Client: The target is the sugar-specific transcriptional regulator TrmB from Halohasta: MSNPPTESASDQYGPADPESVSVPAELSSDGTKLVYLYLRVSGESTLNELNQSLEMKSISLLPILNTLMTKDLVDRDGNSYLPTAA

My starting nanobody, numbered sequentially along the chain, is: EVQLVESGGGLVQTGGSLRLSCTASGSLGNFLFMGWYRQVPGTQYELVAGISGRGRTKYEDSVKGRFTISRDNAKNTLYLQMNSLKPEDTGMYYCAGLDLSTLTISWGQGTQVTVSS

Modelled complex:
């Protein structure tokens, strides 16, 4: 359907259309996929929001978030995490 | 696979109101997050309003105070009440949700909202 002009790089967050939202193949665990997808649908989220919404404790979330940041899939902005643009 | 069907769009004058509905083919309880997303010409989708499985809501700044997201679990329906509509609210509105049981995002087909000056 759409190969959009990709001008969405400005401040668009949240899910793209269904054809463009996918879990990168290098994400192997269900927990890592879940955290990534949650950020894609909710946009930026704090650790507390992730704790409450996903019912996951920080000791489980922080390694997952670190993995996602190391893979350039998630960025940190202050106290919030958000999917990397594009 | 859960299907989402939007309804309630239409043509309305500036200052008017619309209520969008999104009916799921299964339980809303499987969704960790559901939201309304809109696509305006020349942009990607943006989250207009969202609600988590635990009931926490989020709103885009431009709609705060004018739009209200809610859900009725007995009817498996997510709602977006849109008041004080402006021409810049014109767009295709999609319902979507993150389904925990499948780890996928389900999208509806969209409903058009057009606000005339």
């Amino acid at each position: 359907m759409s190969n959009p002009p990709t001008e969405s790089a400005s401040d668009q967050y949240g899910p793209a259309d269904p054809e463009s939202v996918s879990v990168p193949a290098e994400l192997s665990s269900d927990g890592t996929k879940l955290v990534y997808l949650y950020l894609r649908v909710s946009g930026e989220s704090t650790l507390n929001e992730l704790n409450q919404s996903l019912e996951m404790k920080s000791i489980s979330l922080l390694p997952i978030l670190n993995t996602l940041m190391t893979k350039d899939l998630v960025d940190r902005d202050g106290n919030s995490y958000l999917p990397t643009a594009a | 696979e859960v299907q989402l069907v939007e309804s309630g769009g239409g043509l309305v004058q500036t200052g008017g109101s619309l209520r969008l509905s999104c009916t799921a083919s299964g339980s809303l309880g499987n969704f960790l997050f559901m939201g309304w997303y809109r696509q305006v010409p020349g942009t990607q989708y943006e989250l207009v309003a969202g609600i988590s499985g635990r009931g926490r809501t989020k709103y885009e700044d431009s709609v705060k105070g004018r739009f209200t997201i809610s859900r009725d679990n007995a009817k498996n329906t997510l709602y977006l009440q849109m008041n004080s509509l402006k021409p810049e609210d014109t767009g295709m509105y999609y319902c979507a949700g993150l389904d925990l049981s499948t780890l996928t995002i389900s999208w509806g087909q969209g409903t058009q909202v057009t606000v005339s000056s």

Consultant: Every structure and outcome here is computed rather than measured, with binding judged from models of the complex.

Client: Binder F33 in CDR1 rests against target Y38, V41 and S42, and L103 in CDR3 against target D30 and L34. Would F33M with L103N tighten or loosen the grip?

Consultant: Loosen it greatly, by prediction. No reliable pose emerges. Losing an aromatic ring and putting a polar amide beside target L34 could each weaken the packing.

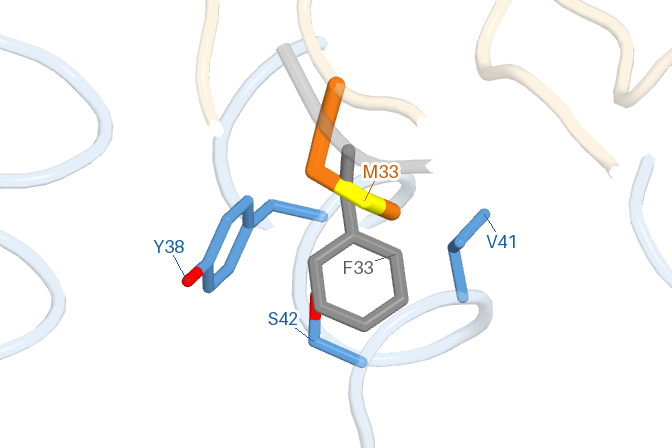
F33M near target Y38, V41 and S42, with the old side chain gray, the new orange and target residues blue. In every panel, a dashed line is a polar contact in that particular model; the text counts only contacts that most of the models share.

Client: R56 in CDR2 salt-bridges target E49, and L103 touches target D30 and L34. What's the verdict on R56Y with L103I?

Consultant: Favorable: stronger predicted binding, making this the incumbent. The pose shifts, Y56 lies against target Q52 and S53, and I103 adds target K33. The new packing may outweigh the lost salt bridge, though neither mutation can be credited alone.

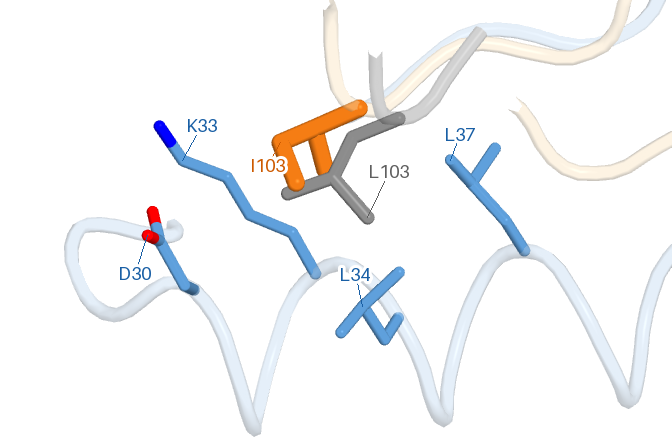
L103I beside target D30, K33, L34 and L37.

Client: R54 salt-bridges target E55. In CDR3, L98 touches target L34 and L37, and I105 target L37 and V41. After R54G, L98I and I105V, how well does it bind?

Consultant: Probably about as well, so the incumbent stays. G54 keeps a backbone hydrogen bond to target E55, I98 trades target L34 for Y38, and V105 adds target V21. The salt bridge may be dispensable.

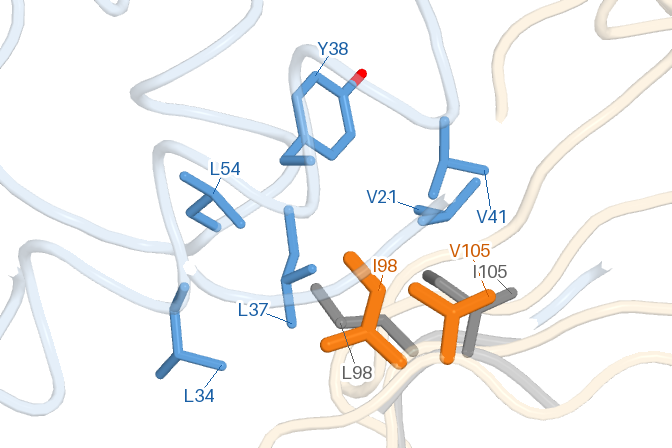
L98I and I105V among target V21, L34, L37, Y38 and V41.

Client: L32 meets target L34 and L54, S52 target S53, and L98 target L34 and L37. How do L32V, S52G and L98S change affinity?

Consultant: They are predicted to lower it sharply, leaving no dependable pose. Shrinking both leucines plausibly strips nonpolar cover from target L34.

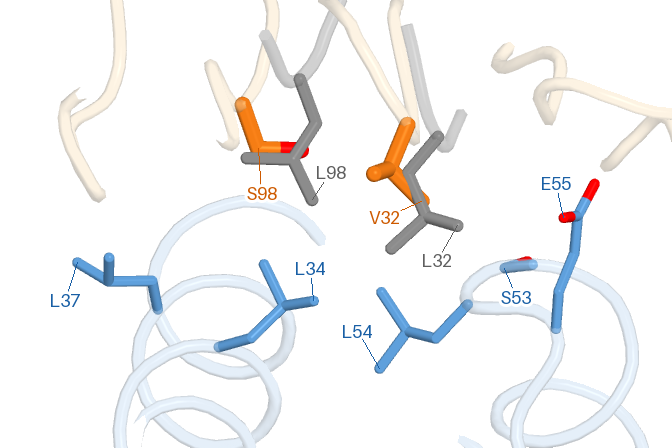
L32V and L98S near target L34, L37 and L54.

Client: G53 grazes target E55, R54 pairs with it, and T104 brushes target L37. Should G53Y, R54Y and T104I go into affinity maturation?

Consultant: No; they seem to undermine modelled binding. Y53 finds no lasting partner, Y54 lies on target L54 and E55, and I104 still only brushes target L37. The pose moves and binder I105 loses target L37, perhaps because the rings crowd CDR2.

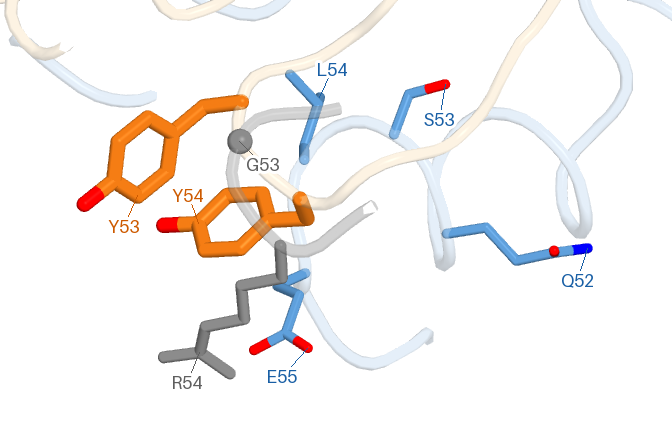
G53Y and R54Y beside target Q52, S53, L54 and E55.

Client: S52 touches target S53, while L98 and I105 share target L37. Should I order S52R, L98M and I105M: better or worse than the incumbent?

Consultant: Much worse; predicted binding drops. R52 salt-bridges target E55 while binder R54 loses it, so one arginine may simply displace the other. M98 adds target Y38 and L54, and M105 keeps the old contacts. These contacts don't explain so large a fall.

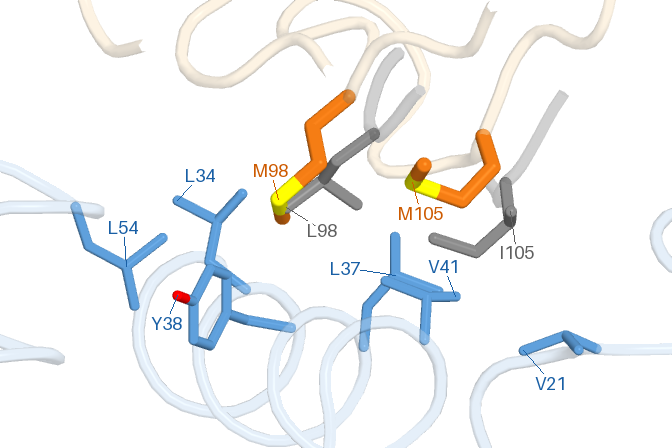
L98M and I105M among target L34, L37, Y38, V41 and L54.

Client: R54 pairs with target E55, and I105 covers target L37 and V41. Would just R54G and I105V tighten or loosen the grip?

Consultant: Neither, the models suggest, so the incumbent stands. G54 hardly reaches target E55, and V105 exchanges target L37 for V21. Again, the arginine looks optional and the smaller branched residue tolerated.

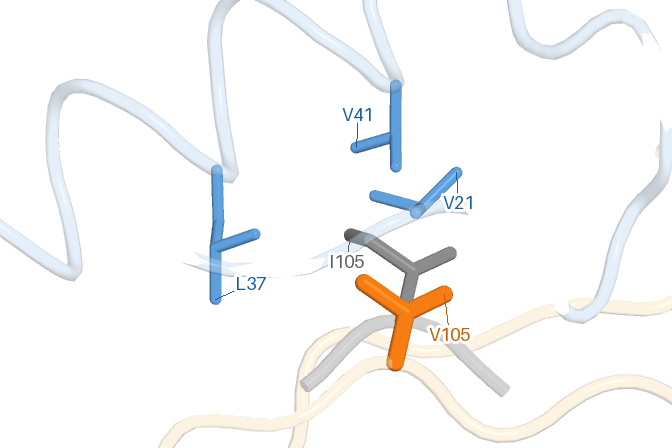
I105V beside target V21, L37 and V41.

Client: L32 touches target L34 and L54, S52 target S53, and L100 target L34. What's the verdict on L32Y, S52Y and L100M?

Consultant: Strongly unfavorable: far weaker predicted binding, with no credible pose. Two tyrosines may be too bulky where leucine and serine fit.

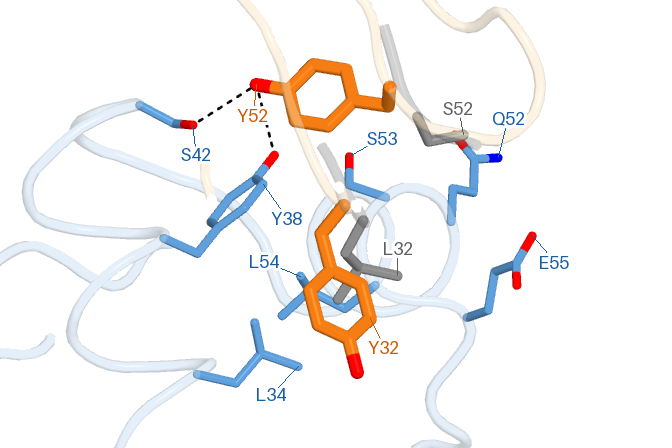
S52Y and L32Y near target L34, Y38, S53, L54 and E55.

Client: N30 has no stable contact, K58 bonds to target S45 and E49, and L98 touches target L34 and L37. After N30S, K58R and L98I, how well does it bind?

Consultant: Probably better, and this becomes the incumbent. R58 retains those partners and adds hydrogen bonds to target Y38 and the E44 backbone. S30 stays unengaged, and I98 moves to target Y38. Arginine's broad, hydrogen-donating tip is the likeliest contributor, though it isn't tested alone.

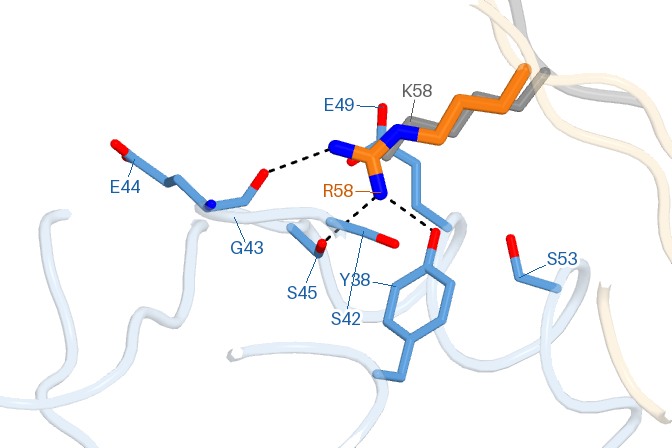
K58R among target Y38, E44, S45 and E49.

Client: S52 now hydrogen-bonds target E55, R58 holds that polar network, and I103 touches target D30, K33 and L34. How do S52D, R58Y and I103H change affinity?

Consultant: Predicted affinity falls steeply, and the binder finds no settled pose. Aspartate could repel target E55, tyrosine cannot salt-bridge target E49, and histidine may suit target L34 poorly.

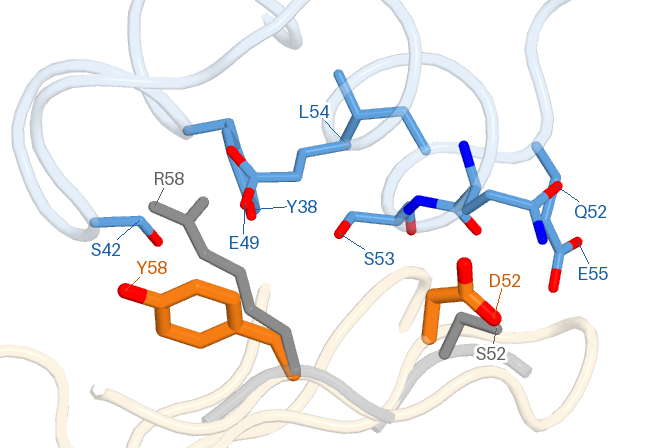
R58Y and S52D overlaid on the incumbent's pose, near target Y38, E49, S53 and E55.

Client: L32 touches target L34 and L54, S52 target S53 and E55, and I105 target L37 and V41. Should L32V, S52Y and I105Y go into maturation?

Consultant: No; they appear to damage predicted binding badly, and no trustworthy pose remains. Valine may fall short of the target leucines, while the tyrosines may overfill their sites.

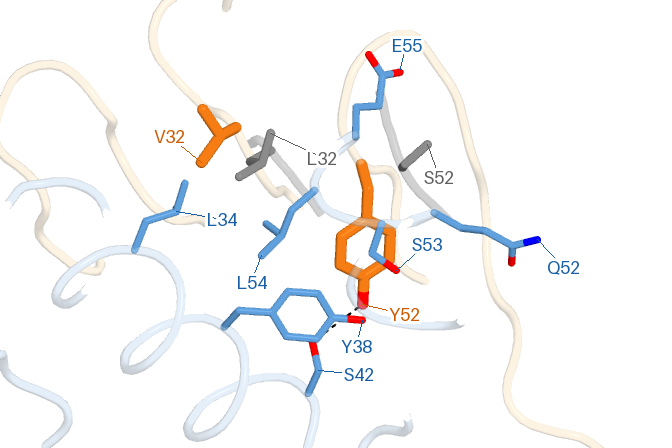
S52Y and L32V near target L34, S53, L54 and E55.

Client: F33 lies against target Y38 and S53, and I105 against target L37 and V41. If I order F33Y with I105F, is it better or worse?

Consultant: Worse; expected binding drops. Y33 keeps the same partners, but F105 leaves target L37 for P15, and binder W107 loses target V41. The ring at 105 may disturb its neighbors' fit.

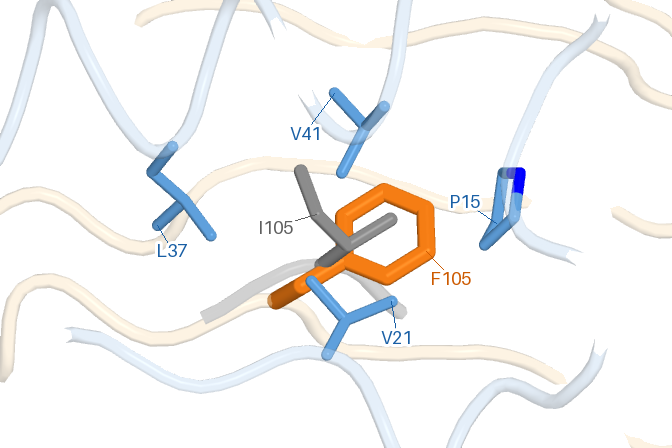
I105F beside target P15, V21, L37 and V41.

Client: R58 bonds to target Y38, E44, S45 and E49, while L100 and I103 share target L34. Would R58N, L100F and I103L tighten or loosen the grip?

Consultant: Loosen it markedly, in the models. The pose shifts, N58 makes only glancing contacts, and F100 has no steady partner, while L103 keeps the old ones. Short, neutral asparagine probably cannot sustain arginine's network.

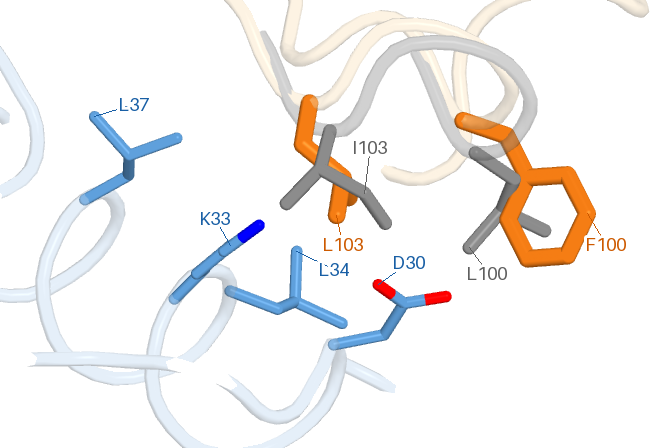
I103L and L100F near target D30, K33, L34 and L37.

Client: I98 touches target Y38, D99 has no consistent contact, and I105 meets target L37 and V41. What's the verdict on I98L, D99S and I105V?

Consultant: Favorable: predicted binding strengthens, giving a new incumbent. L98 regains target L34 and L37, S99 grazes target L34, and V105 keeps both partners. Removing a negative charge near an acidic target may help, as may the restored packing, but the effects aren't separable.

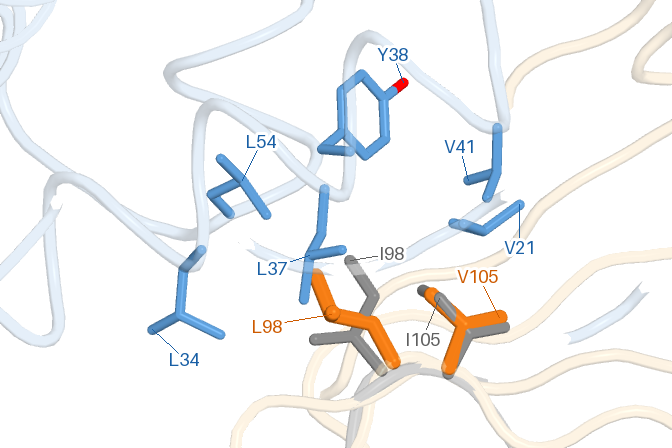
I98L and I105V among target L34, L37, Y38 and V41.

Client: S52 touches target S53 and E55, Y56 target Q52 and S53, and S99 skims target L34. After S52F, Y56E and S99G, how well does it bind?

Consultant: Probably far less well, with no convincing pose predicted. Phenylalanine forfeits serine's hydrogen bond, and glutamate brings negative charge near target E49 and E55; either could be responsible.

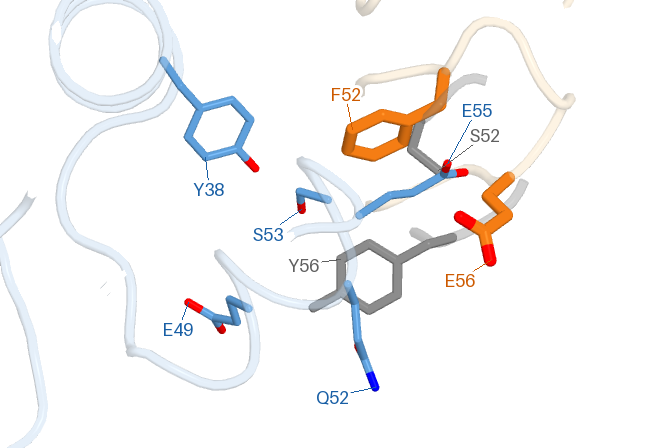
S52F and Y56E near target E49, Q52, S53 and E55.

Client: L32 touches target L34 and L54, and L98 target L34 and L37. How do L32P and L98I change affinity?

Consultant: They probably lower it. P32 only skims target S53, I98 meets target L37, Y38 and V41, and binder S52 loses target E55. Since L98I appears in earlier neutral and improved variants, proline's lost leucine packing is the likelier cause.

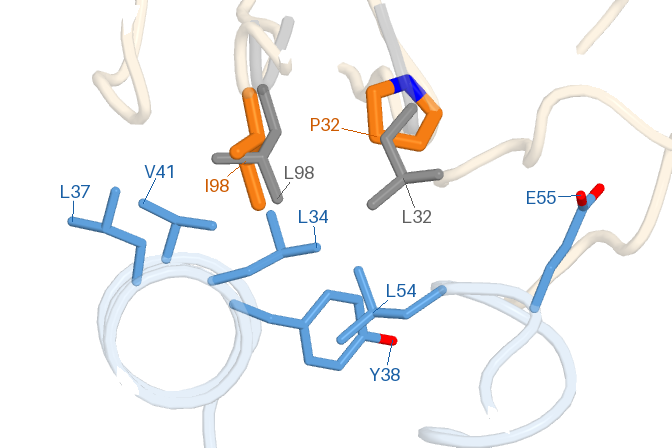
L98I and L32P near target L34, L37, Y38, V41 and L54.

Client: Which design is best overall?

Consultant: The incumbent from round fourteen, carrying N30S, R56Y, K58R, D99S, L103I and I105V. Its predicted binding is far better than the start's, with moderate confidence in the interface: EVQLVESGGGLVQTGGSLRLSCTASGSLGSFLFMGWYRQVPGTQYELVAGISGRGYTRYEDSVKGRFTISRDNAKNTLYLQMNSLKPEDTGMYYCAGLSLSTITVSWGQGTQVTVSS

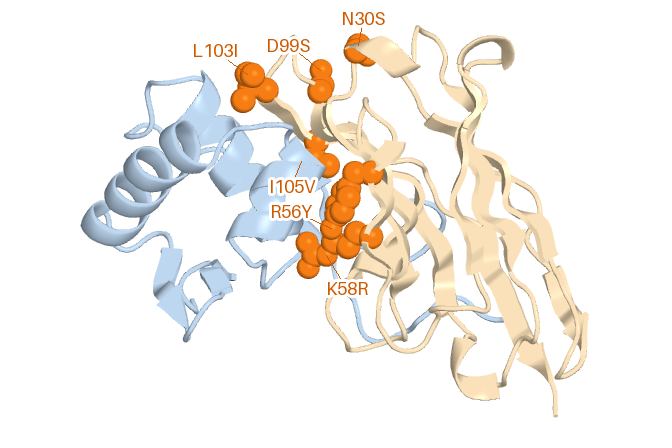
The final complex, target pale blue and binder pale orange, with side chains changed from the start as orange spheres.

Client: What does this target want from a binder?

Consultant: The predictions favor aliphatic side chains over the target helix bearing L34, L37 and V41: binder leucine at 32, leucine or isoleucine at 98, isoleucine at 103, and valine or isoleucine at 105. Aromatic F33 and Y56 cover target Y38, Q52 and S53. On the acidic side, they favor arginine at 58 reaching target E49 and a small serine at 52 beside target E55, while R54 seems optional.

They disfavor replacing binder L32 or S52, rings at 105, polar residues at 103, neutral residues at 58 and added acids in CDR2. Because mutations always come in groups here, each preference remains an inference.